Biochemist: Which surface does this nanobody cover on its target, a bacterial DUF4253 domain-containing protein?

The target sequence is MINLEVIKHYQTNGINCDVTTKDVINKLQDWDRRFGVTISDVEHDQVTVYFQTLPDNLQELAIEIYDFCPDVIDQGYGCMDDMLSMMSESSQEINEEIRALLEGVDMDNPDFGLQILANVLKIEQKVSLWWD

The starting binder is QVQLQESGGGLVQPGGSLRLSCAASGLRANMLLASWYRQAPGKERELVATTLSFSRKAQYADSVKGRFTISRDNAKNTVSLQMNSLKPEDTAVYYCNLIVSSRSTVSQYWGQGTQVTVSS

This is the structural model for those sequences.
Amino acid sequence: MINLEVIKHYQTNGINCDVTTKDVINKLQDWDRRFGVTISDVEHDQVTVYFQTLPDNLQELAIEIYDFCPDVIDQGYGCMDDMLSMMSESSQEINEEIRALLEGVDMDNPDFGLQILANVLKIEQKVSLWWD
Amino acid sequence: QVQLQESGGGLVQPGGSLRLSCAASGLRANMLLASWYRQAPGKERELVATTLSFSRKAQYADSVKGRFTISRDNAKNTVSLQMNSLKPEDTAVYYCNLIVSSRSTVSQYWGQGTQVTVSS
Repeated sequence: MINLEVIKHYQTNGINCDVTTKDVINKLQDWDRRFGVTISDVEHDQVTVYFQTLPDNLQELAIEIYDFCPDVIDQGYGCMDDMLSMMSESSQEINEEIRALLEGVDMDNPDFGLQILANVLKIEQKVSLWWD
Repeated sequence: QVQLQESGGGLVQPGGSLRLSCAASGLRANMLLASWYRQAPGKERELVATTLSFSRKAQYADSVKGRFTISRDNAKNTVSLQMNSLKPEDTAVYYCNLIVSSRSTVSQYWGQGTQVTVSS
């Protein structure tokens, strides 16, 4: 059983997205049962989650994460097309880590952010959650 | 308007250290990408260091690898460049560059520059 007293201490939540501290605790307990998780970087509005195991279908987990924490896509991986355009305009080269995140991703697909998140889960076995 | 405030430049002896900082006043956005560039007299502006918000690895110019470290403090909206083992060829104006997202809009901002001079 994961110990989530740190979540209670910080009262971590996404109340602007209707995610209460209790919702955070319940989700993390569910993920711990299914995958085994540890957490870090806990603050009032953020938590990083590390998965010990991953499901075979990473796209379904990515969608579950998006439903729970929209900013991971809406303010993060879903902004990668515009970020890449600005990097090109600034003559910044795409490094190995960015290339790995984009492997197999169709940037013309409106769901490209979810595809990138699935790659992040595969490569790093973690996700950083925040609610703006 | 968003303004980037660079600080930490100055005159330093070869082998010395400086820490540059770039703070974004008025910025309420997620920093997607943060970079430092430099421009020496008579040369083109070059990328020195960059960091992606989703990655723990930073990219560095070959000439500064092992000597410079870029870091971010998201709570303070601050990007820093720790510069160690400074050489005369590091003399340049250093510029901060941020690519940010807010409400699904991506924007880019540049600082005004801070002078670093490495001389005996």

Structural biologist: It covers a largely helical patch containing the target's Met80, Met83, Met86, Met87 and Ile98, along with polar residues such as Gln75, Gln92 and Glu97. The structures, and the binding verdicts drawn from them, are computed rather than measured. Numbering runs sequentially along each chain, with no antibody scheme.

Biochemist: Binder Ser35 hydrogen-bonds to target Gln92, and Arg56 in CDR2 sits near the like-charged target Lys126. Is S35L+R56F an improvement?

Structural biologist: No, predicted binding is neither better nor worse, so the start remains the working design. Phe56 rests against target Lys126, while Leu35 loses the hydrogen bond. Relief of repulsion may offset that loss.

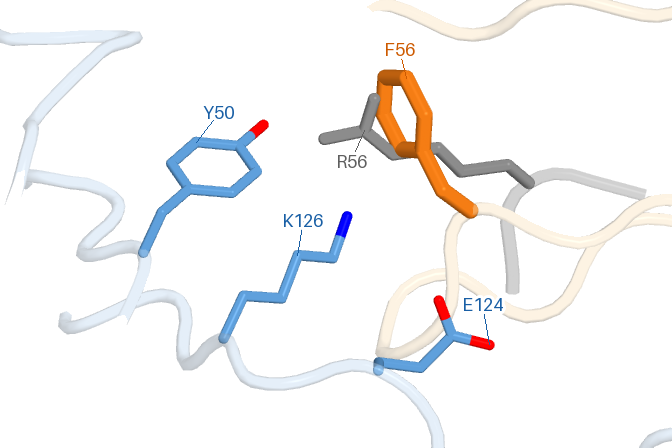
R56F beside target Tyr50, Glu124 and Lys126, with the old side chain gray, the new one orange and target residues blue. The close-ups each come from a single predicted structure, whose polar contacts are dashed; the text counts only contacts that most of the models share.

Biochemist: S35K+S107R replaces Ser35 again, plus a CDR3 serine that grazes target Met86. Is it positive, negative or null for affinity?

Structural biologist: Strongly negative, the prediction says. The mutant has no reliable binding position, so its contacts cannot be read. Lysine may fit poorly where serine meets target Gln92, but either replacement could be responsible.

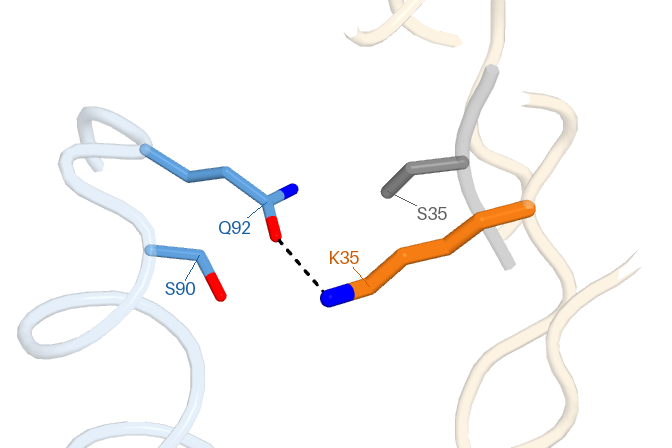
S35K with target Ser90 and Gln92.

Biochemist: Asn30 in CDR1 and Ser101 in CDR3 both hydrogen-bond to the backbone of target Gln75, and the serine also touches target Cys79. Does N30K+S101A bind more tightly or more loosely?

Structural biologist: More tightly in the model, and it becomes the working design. Lys30 lies against target Trp130, and Ala101 against target Gln75. Binder Leu47 and Thr50 also engage target Gln92. The new contacts apparently outweigh the lost bonds, though neither replacement can be credited alone.

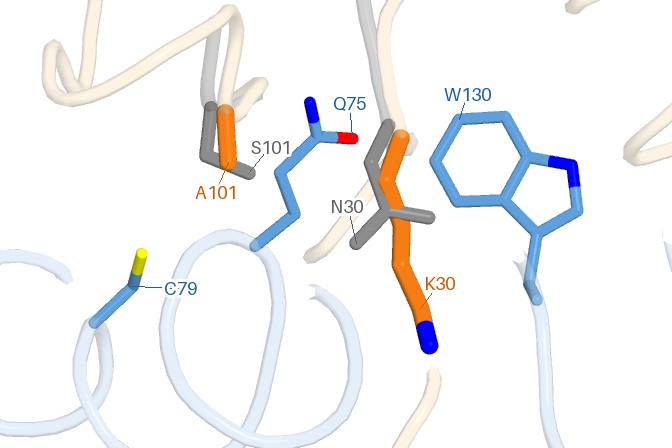
N30K+S101A with target Gln75, Cys79 and Trp130.

Biochemist: In CDR2, Leu52 now touches target Met83 and Met87. Binder Arg56 bonds through its backbone to target Glu97 and forms a salt bridge with target Glu124, still near Lys126. How does L52F+R56S affect the favourability of binding?

Structural biologist: It is predicted to go up, and both replacements are carried forward. Phe52 contacts target Met87 and Ile98, while Ser56 keeps the backbone bond and adds a side-chain bond to target Glu97. Fuller hydrophobic packing and less repulsion may both help.

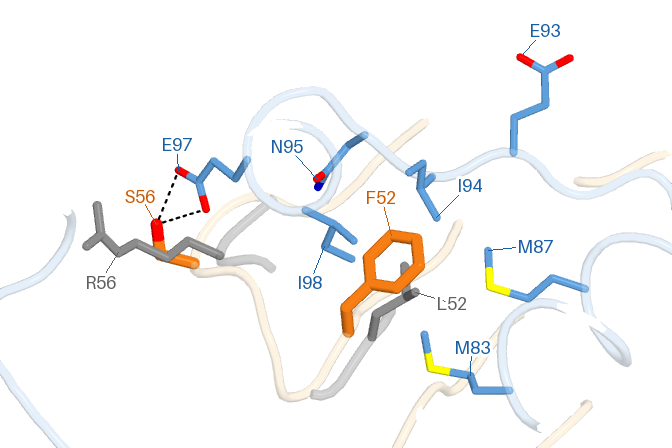
L52F+R56S with target Met83, Met87, Glu97 and Ile98.

Biochemist: Phe54 in CDR2 nestles among target Gly76, Tyr77, Met80, Met83 and Ile98. Is F54L a gain-of-binding mutant?

Structural biologist: No, it is predicted to lose binding heavily. Of those target partners, Leu54 retains only Tyr77. Leucine is hydrophobic too, but probably lacks the ring's breadth to span this patch.

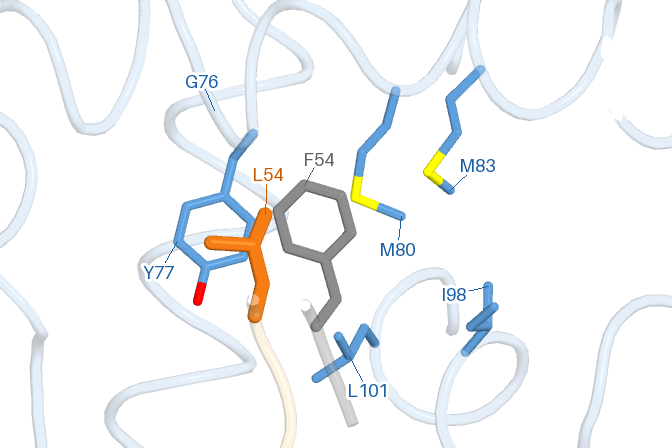
F54L with target Gly76, Tyr77, Met80, Met83 and Ile98.

Biochemist: Binder Phe52 meets target Met87 and Ile98, and Ser104 in CDR3 bonds to the backbone of target Asp74. Does F52L+S104G improve binding?

Structural biologist: No, it is a large predicted regression. Leu52 shifts to target Met83 and Leu101, and Gly104 loses the bond. That fits a preference for phenylalanine at 52, although glycine may also loosen CDR3.

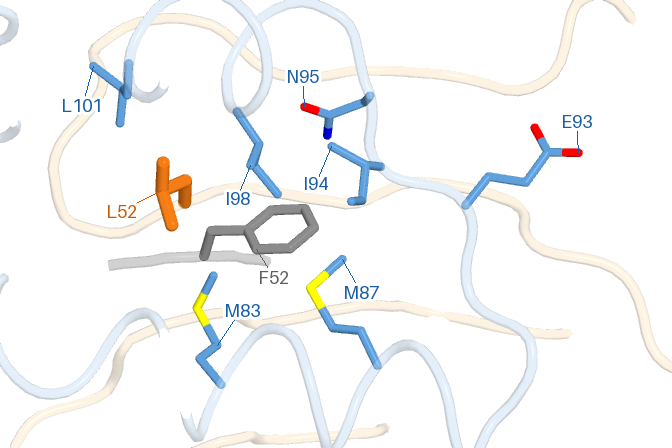
F52L with target Met83, Met87, Ile98 and Leu101.

Biochemist: Lys57 in CDR2 touches target Glu97 and bonds through its backbone to target Asn95. Val106 in CDR3 sits on target Cys79, Asp82 and Met86. How do you rate K57L+V106Y?

Structural biologist: Sharply negative for computed affinity. Tyr106 keeps valine's partners. Leu57 touches target Glu97 and Ile98 but loses the backbone bond, and binder Ser55 loses its bonds to target Asn95 and Glu97. A disturbed CDR2 network is a plausible cause, though tyrosine's bulk could contribute.

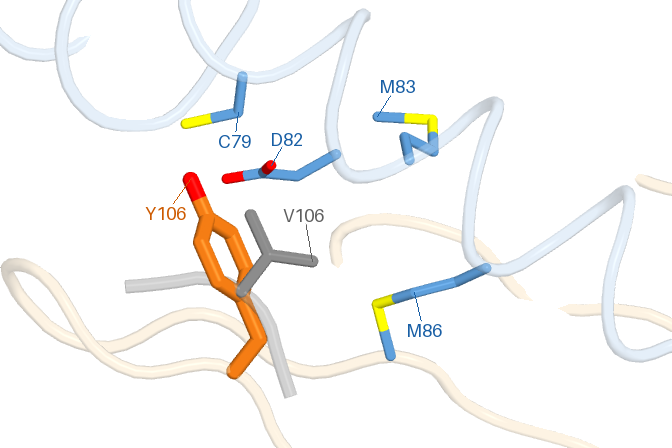
V106Y with target Cys79, Asp82, Met83 and Met86.

Biochemist: Besides making those bonds, binder Ser55 rests on target Glu97 and Ile98, while binder Ser107 just brushes target Met86. Is S55R+S107A tighter or looser than the working design?

Structural biologist: Much looser, by prediction. Arg55 forms salt bridges with target Glu97 and Glu124, and Ala107 stays marginal. However, binder Phe52 and Phe54 lose some packing, and Ser56 its backbone bond. Arginine's length probably displaces its neighbours, costing more than the charge pairs return.

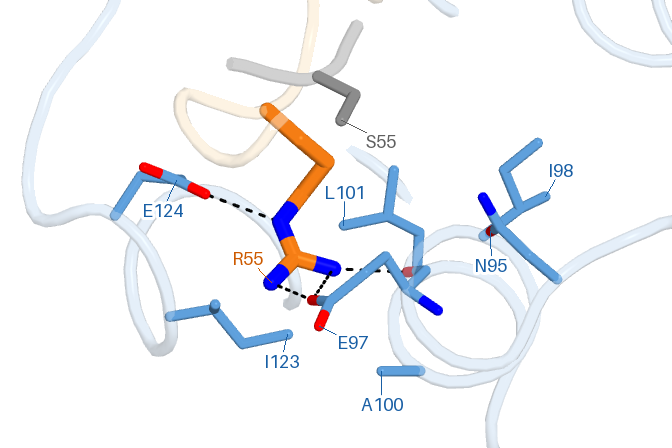
S55R with target Asn95, Glu97, Ile98, Leu101 and Glu124.

Biochemist: Met31 in CDR1 has no consistent target contact. What does M31F do to the favourability of binding?

Structural biologist: It is essentially unaffected in the model, so methionine stays. Phe31 finds no lasting partner either, which probably explains the result.

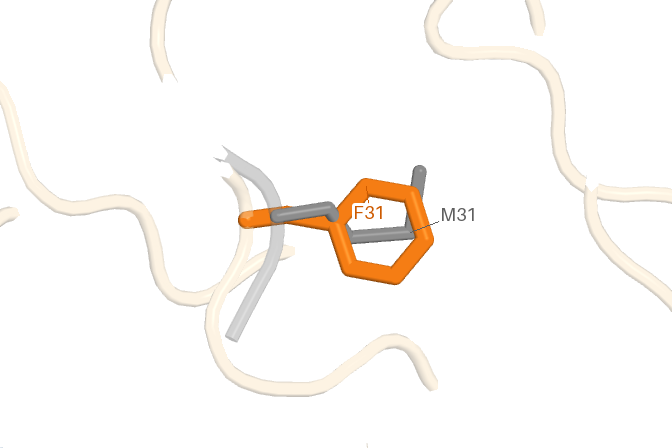
M31F, with no target residue near enough to be drawn.

Biochemist: F54Y+R103K adds a hydroxyl to the binder ring beside target Met80 and Ile98, and replaces a CDR3 arginine that skims target Gln75. Does it gain binding?

Structural biologist: No, it is expected to lose binding. Tyr54 bonds to the backbone of target Gly76 but leaves Ile98, while Lys103 only grazes target Gln75 and Asp132. The hydroxyl may draw the ring out of position, though this pair does not isolate it.

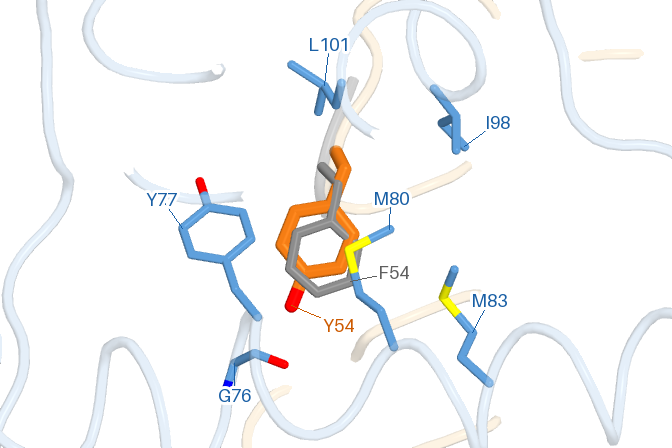
F54Y with target Gly76, Tyr77, Met80, Met83 and Ile98.

Biochemist: F52A+S55H changes the binder ring on target Met87 and Ile98, and the serine bonded to target Asn95 and Glu97. Is that an improvement?

Structural biologist: No, a severe regression is predicted. Ala52 has no stable contact, and His55 bonds to target Glu124 instead of serine's partners. Lost packing and crowding of the loop could both matter.

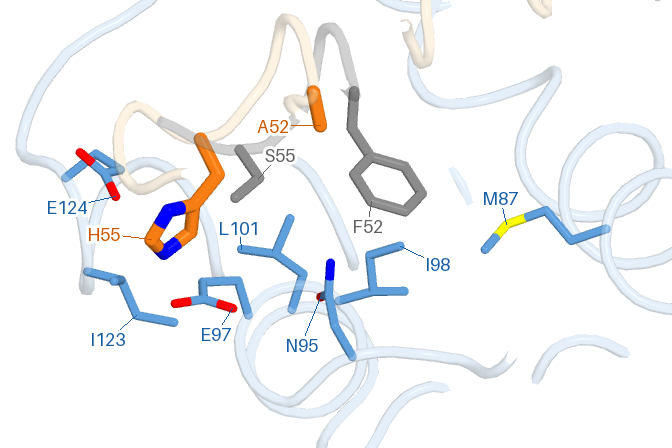
F52A+S55H with target Met87, Asn95, Glu97, Ile98 and Glu124.

Biochemist: Leu32 in CDR1 lies against target Met83. Is L32Y positive, negative or null?

Structural biologist: Positive for predicted affinity, and it joins the working design. Tyr32 itself hardly touches that methionine, but in the binder Arg28 gains a salt bridge to target Asp45, Lys30 bonds to target Gln46, and Met31 reaches target Gly76. Binder Phe54 gives up target Gly76 and Tyr77. The benefit seems indirect, perhaps through a repositioned CDR1.

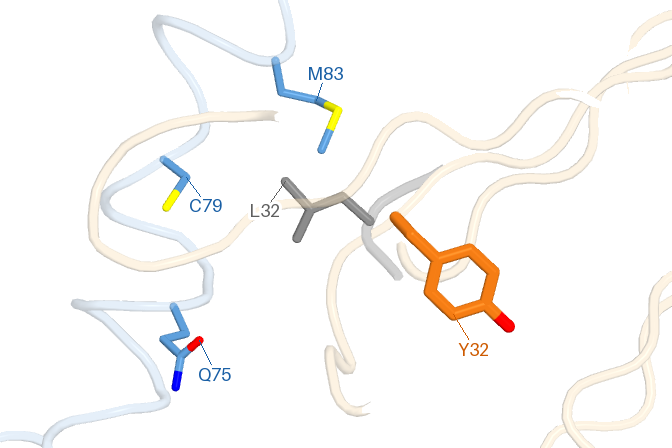
L32Y with target Gln75, Cys79 and Met83.

Biochemist: In CDR2, Thr50 hydrogen-bonds to target Gln92, and Ser56 to target Glu97. Does T50I+S56G bind more tightly or more loosely?

Structural biologist: Far more loosely, as modelled. Ile50 only brushes target Met87 and Asn95, Gly56 has no lasting contact, and binder Phe52 leaves target Met87. Removing both hydroxyls probably deprives the loop of its polar anchors.

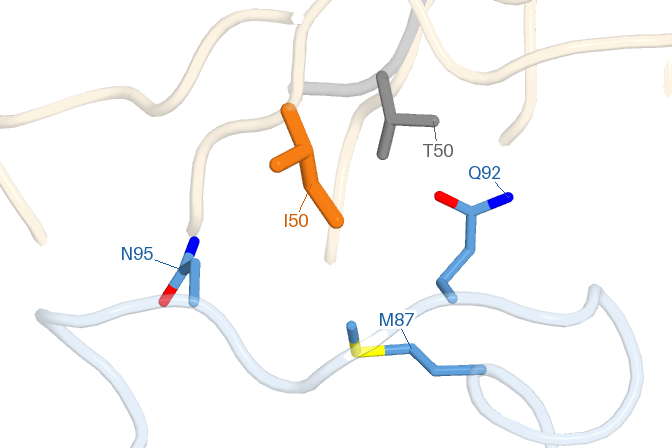
T50I with target Met87, Gln92 and Asn95.

Biochemist: Gln108 in CDR3 now lightly touches target Met86 and Ser90. How does Q108V affect the favourability of binding?

Structural biologist: It is computed to stay about level, so glutamine remains. Val108 just reaches target Met86, and contacts elsewhere are both gained and lost. The position seems peripheral.

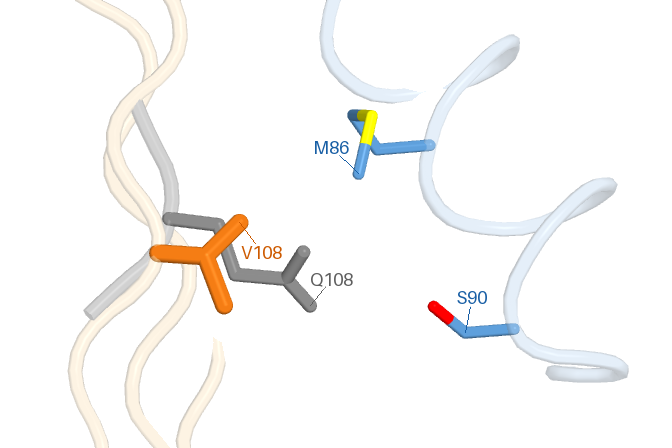
Q108V with target Met86 and Ser90.

Biochemist: Also in CDR3, Ser102 grazes target Gln75 and Cys79, and Thr105 bonds to target Asp82. Should S102I+T105K count as a gain?

Structural biologist: No, predicted binding is neutral, and neither replacement is kept. Ile102 stays marginal and Lys105 loses the bond. New contacts, including a bond from binder Tyr37 to the backbone of target Ser90, may compensate.

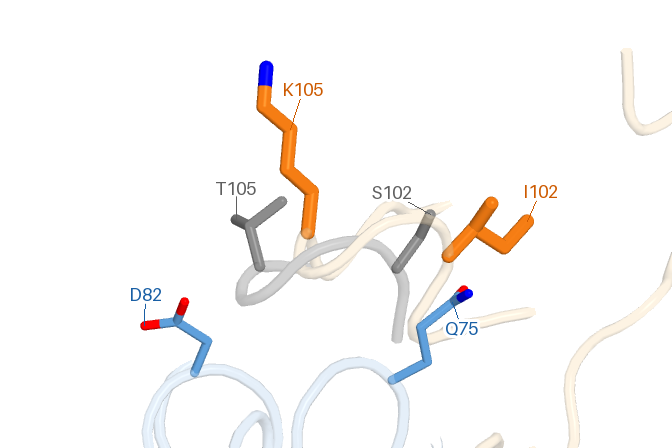
S102I+T105K with target Gln75 and Asp82.

Biochemist: Ile99 in CDR3 rests on target Met83 and Met86, and binder Arg103 on target Gln75. Does I99M+R103K improve on the working design?

Structural biologist: No, it is predicted to be neither better nor worse, and is set aside. Met99 retains target Met86, while Lys103 bonds through its backbone to target Gln75. Similar chemistry seems tolerated here, which also points toward Tyr54 as the problem in F54Y+R103K.

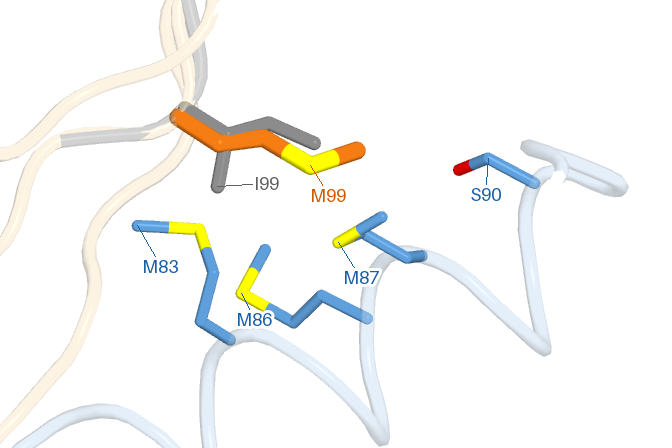
I99M with target Met83, Met86, Met87 and Ser90.

Biochemist: Binder Tyr32 skims target Met83, as binder Ser102 does target Gln75 and Cys79. How do you rate Y32D+S102T?

Structural biologist: Strongly negative for predicted affinity. Asp32 sits against target Met83, Thr102 stays peripheral, and the CDR1 contacts with target Asp45, Gln46 and Gly76 disappear. A charge against methionine is the likelier cause, since binder position 102 appears to tolerate isoleucine.

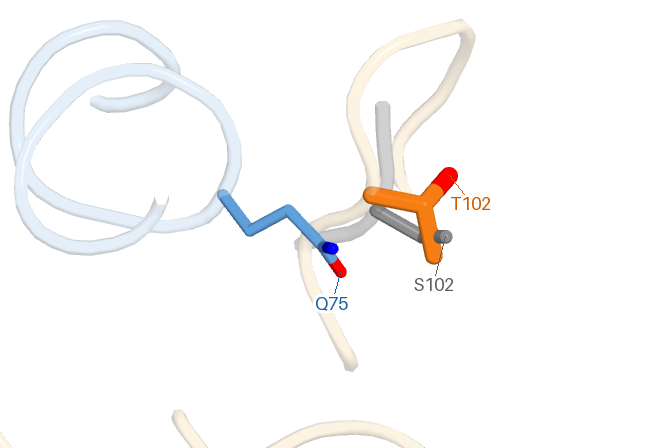
S102T with target Gln75.

Biochemist: Which design is best overall?

Structural biologist: The one carrying N30K+L32Y+L52F+R56S+S101A, which is predicted to bind far better than the start and has a confidently modelled interface.

Its sequence is QVQLQESGGGLVQPGGSLRLSCAASGLRAKMYLASWYRQAPGKERELVATTFSFSSKAQYADSVKGRFTISRDNAKNTVSLQMNSLKPEDTAVYYCNLIVASRSTVSQYWGQGTQVTVSS

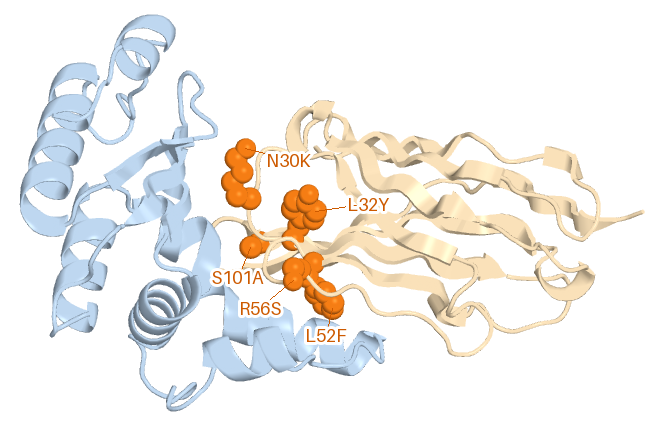
The final complex, with the target pale blue, the binder pale orange and side chains that differ from the start as orange spheres.

Biochemist: What does this target want from a binder?

Structural biologist: The predictions favor hydrophobic cover for its methionine-rich helices, especially phenylalanines at binder positions 52 and 54, supported by Leu33, Ile99 and Val106. Beside these, they favor small hydrogen-bonding side chains: binder Ser35 and Thr50 for target Gln92, and binder Ser55 and Ser56 around target Asn95 and Glu97, with a backbone bond from binder Lys57.

In CDR1 they favor Tyr32, apparently because it helps Arg28, Lys30 and Met31 engage the target. Lys30 shares its credit with a small Ala101 in CDR3, where positions 102, 105 and 108 seem more permissive.

They argue against shrinking either phenylalanine. More tentatively, because these replacements come in pairs, they disfavor a hydroxyl at binder position 54, bulk at 55, charge at 32 or 35, and stripping the polar groups from CDR2. A new salt bridge seems a poor trade if it unsettles the neighbouring packing.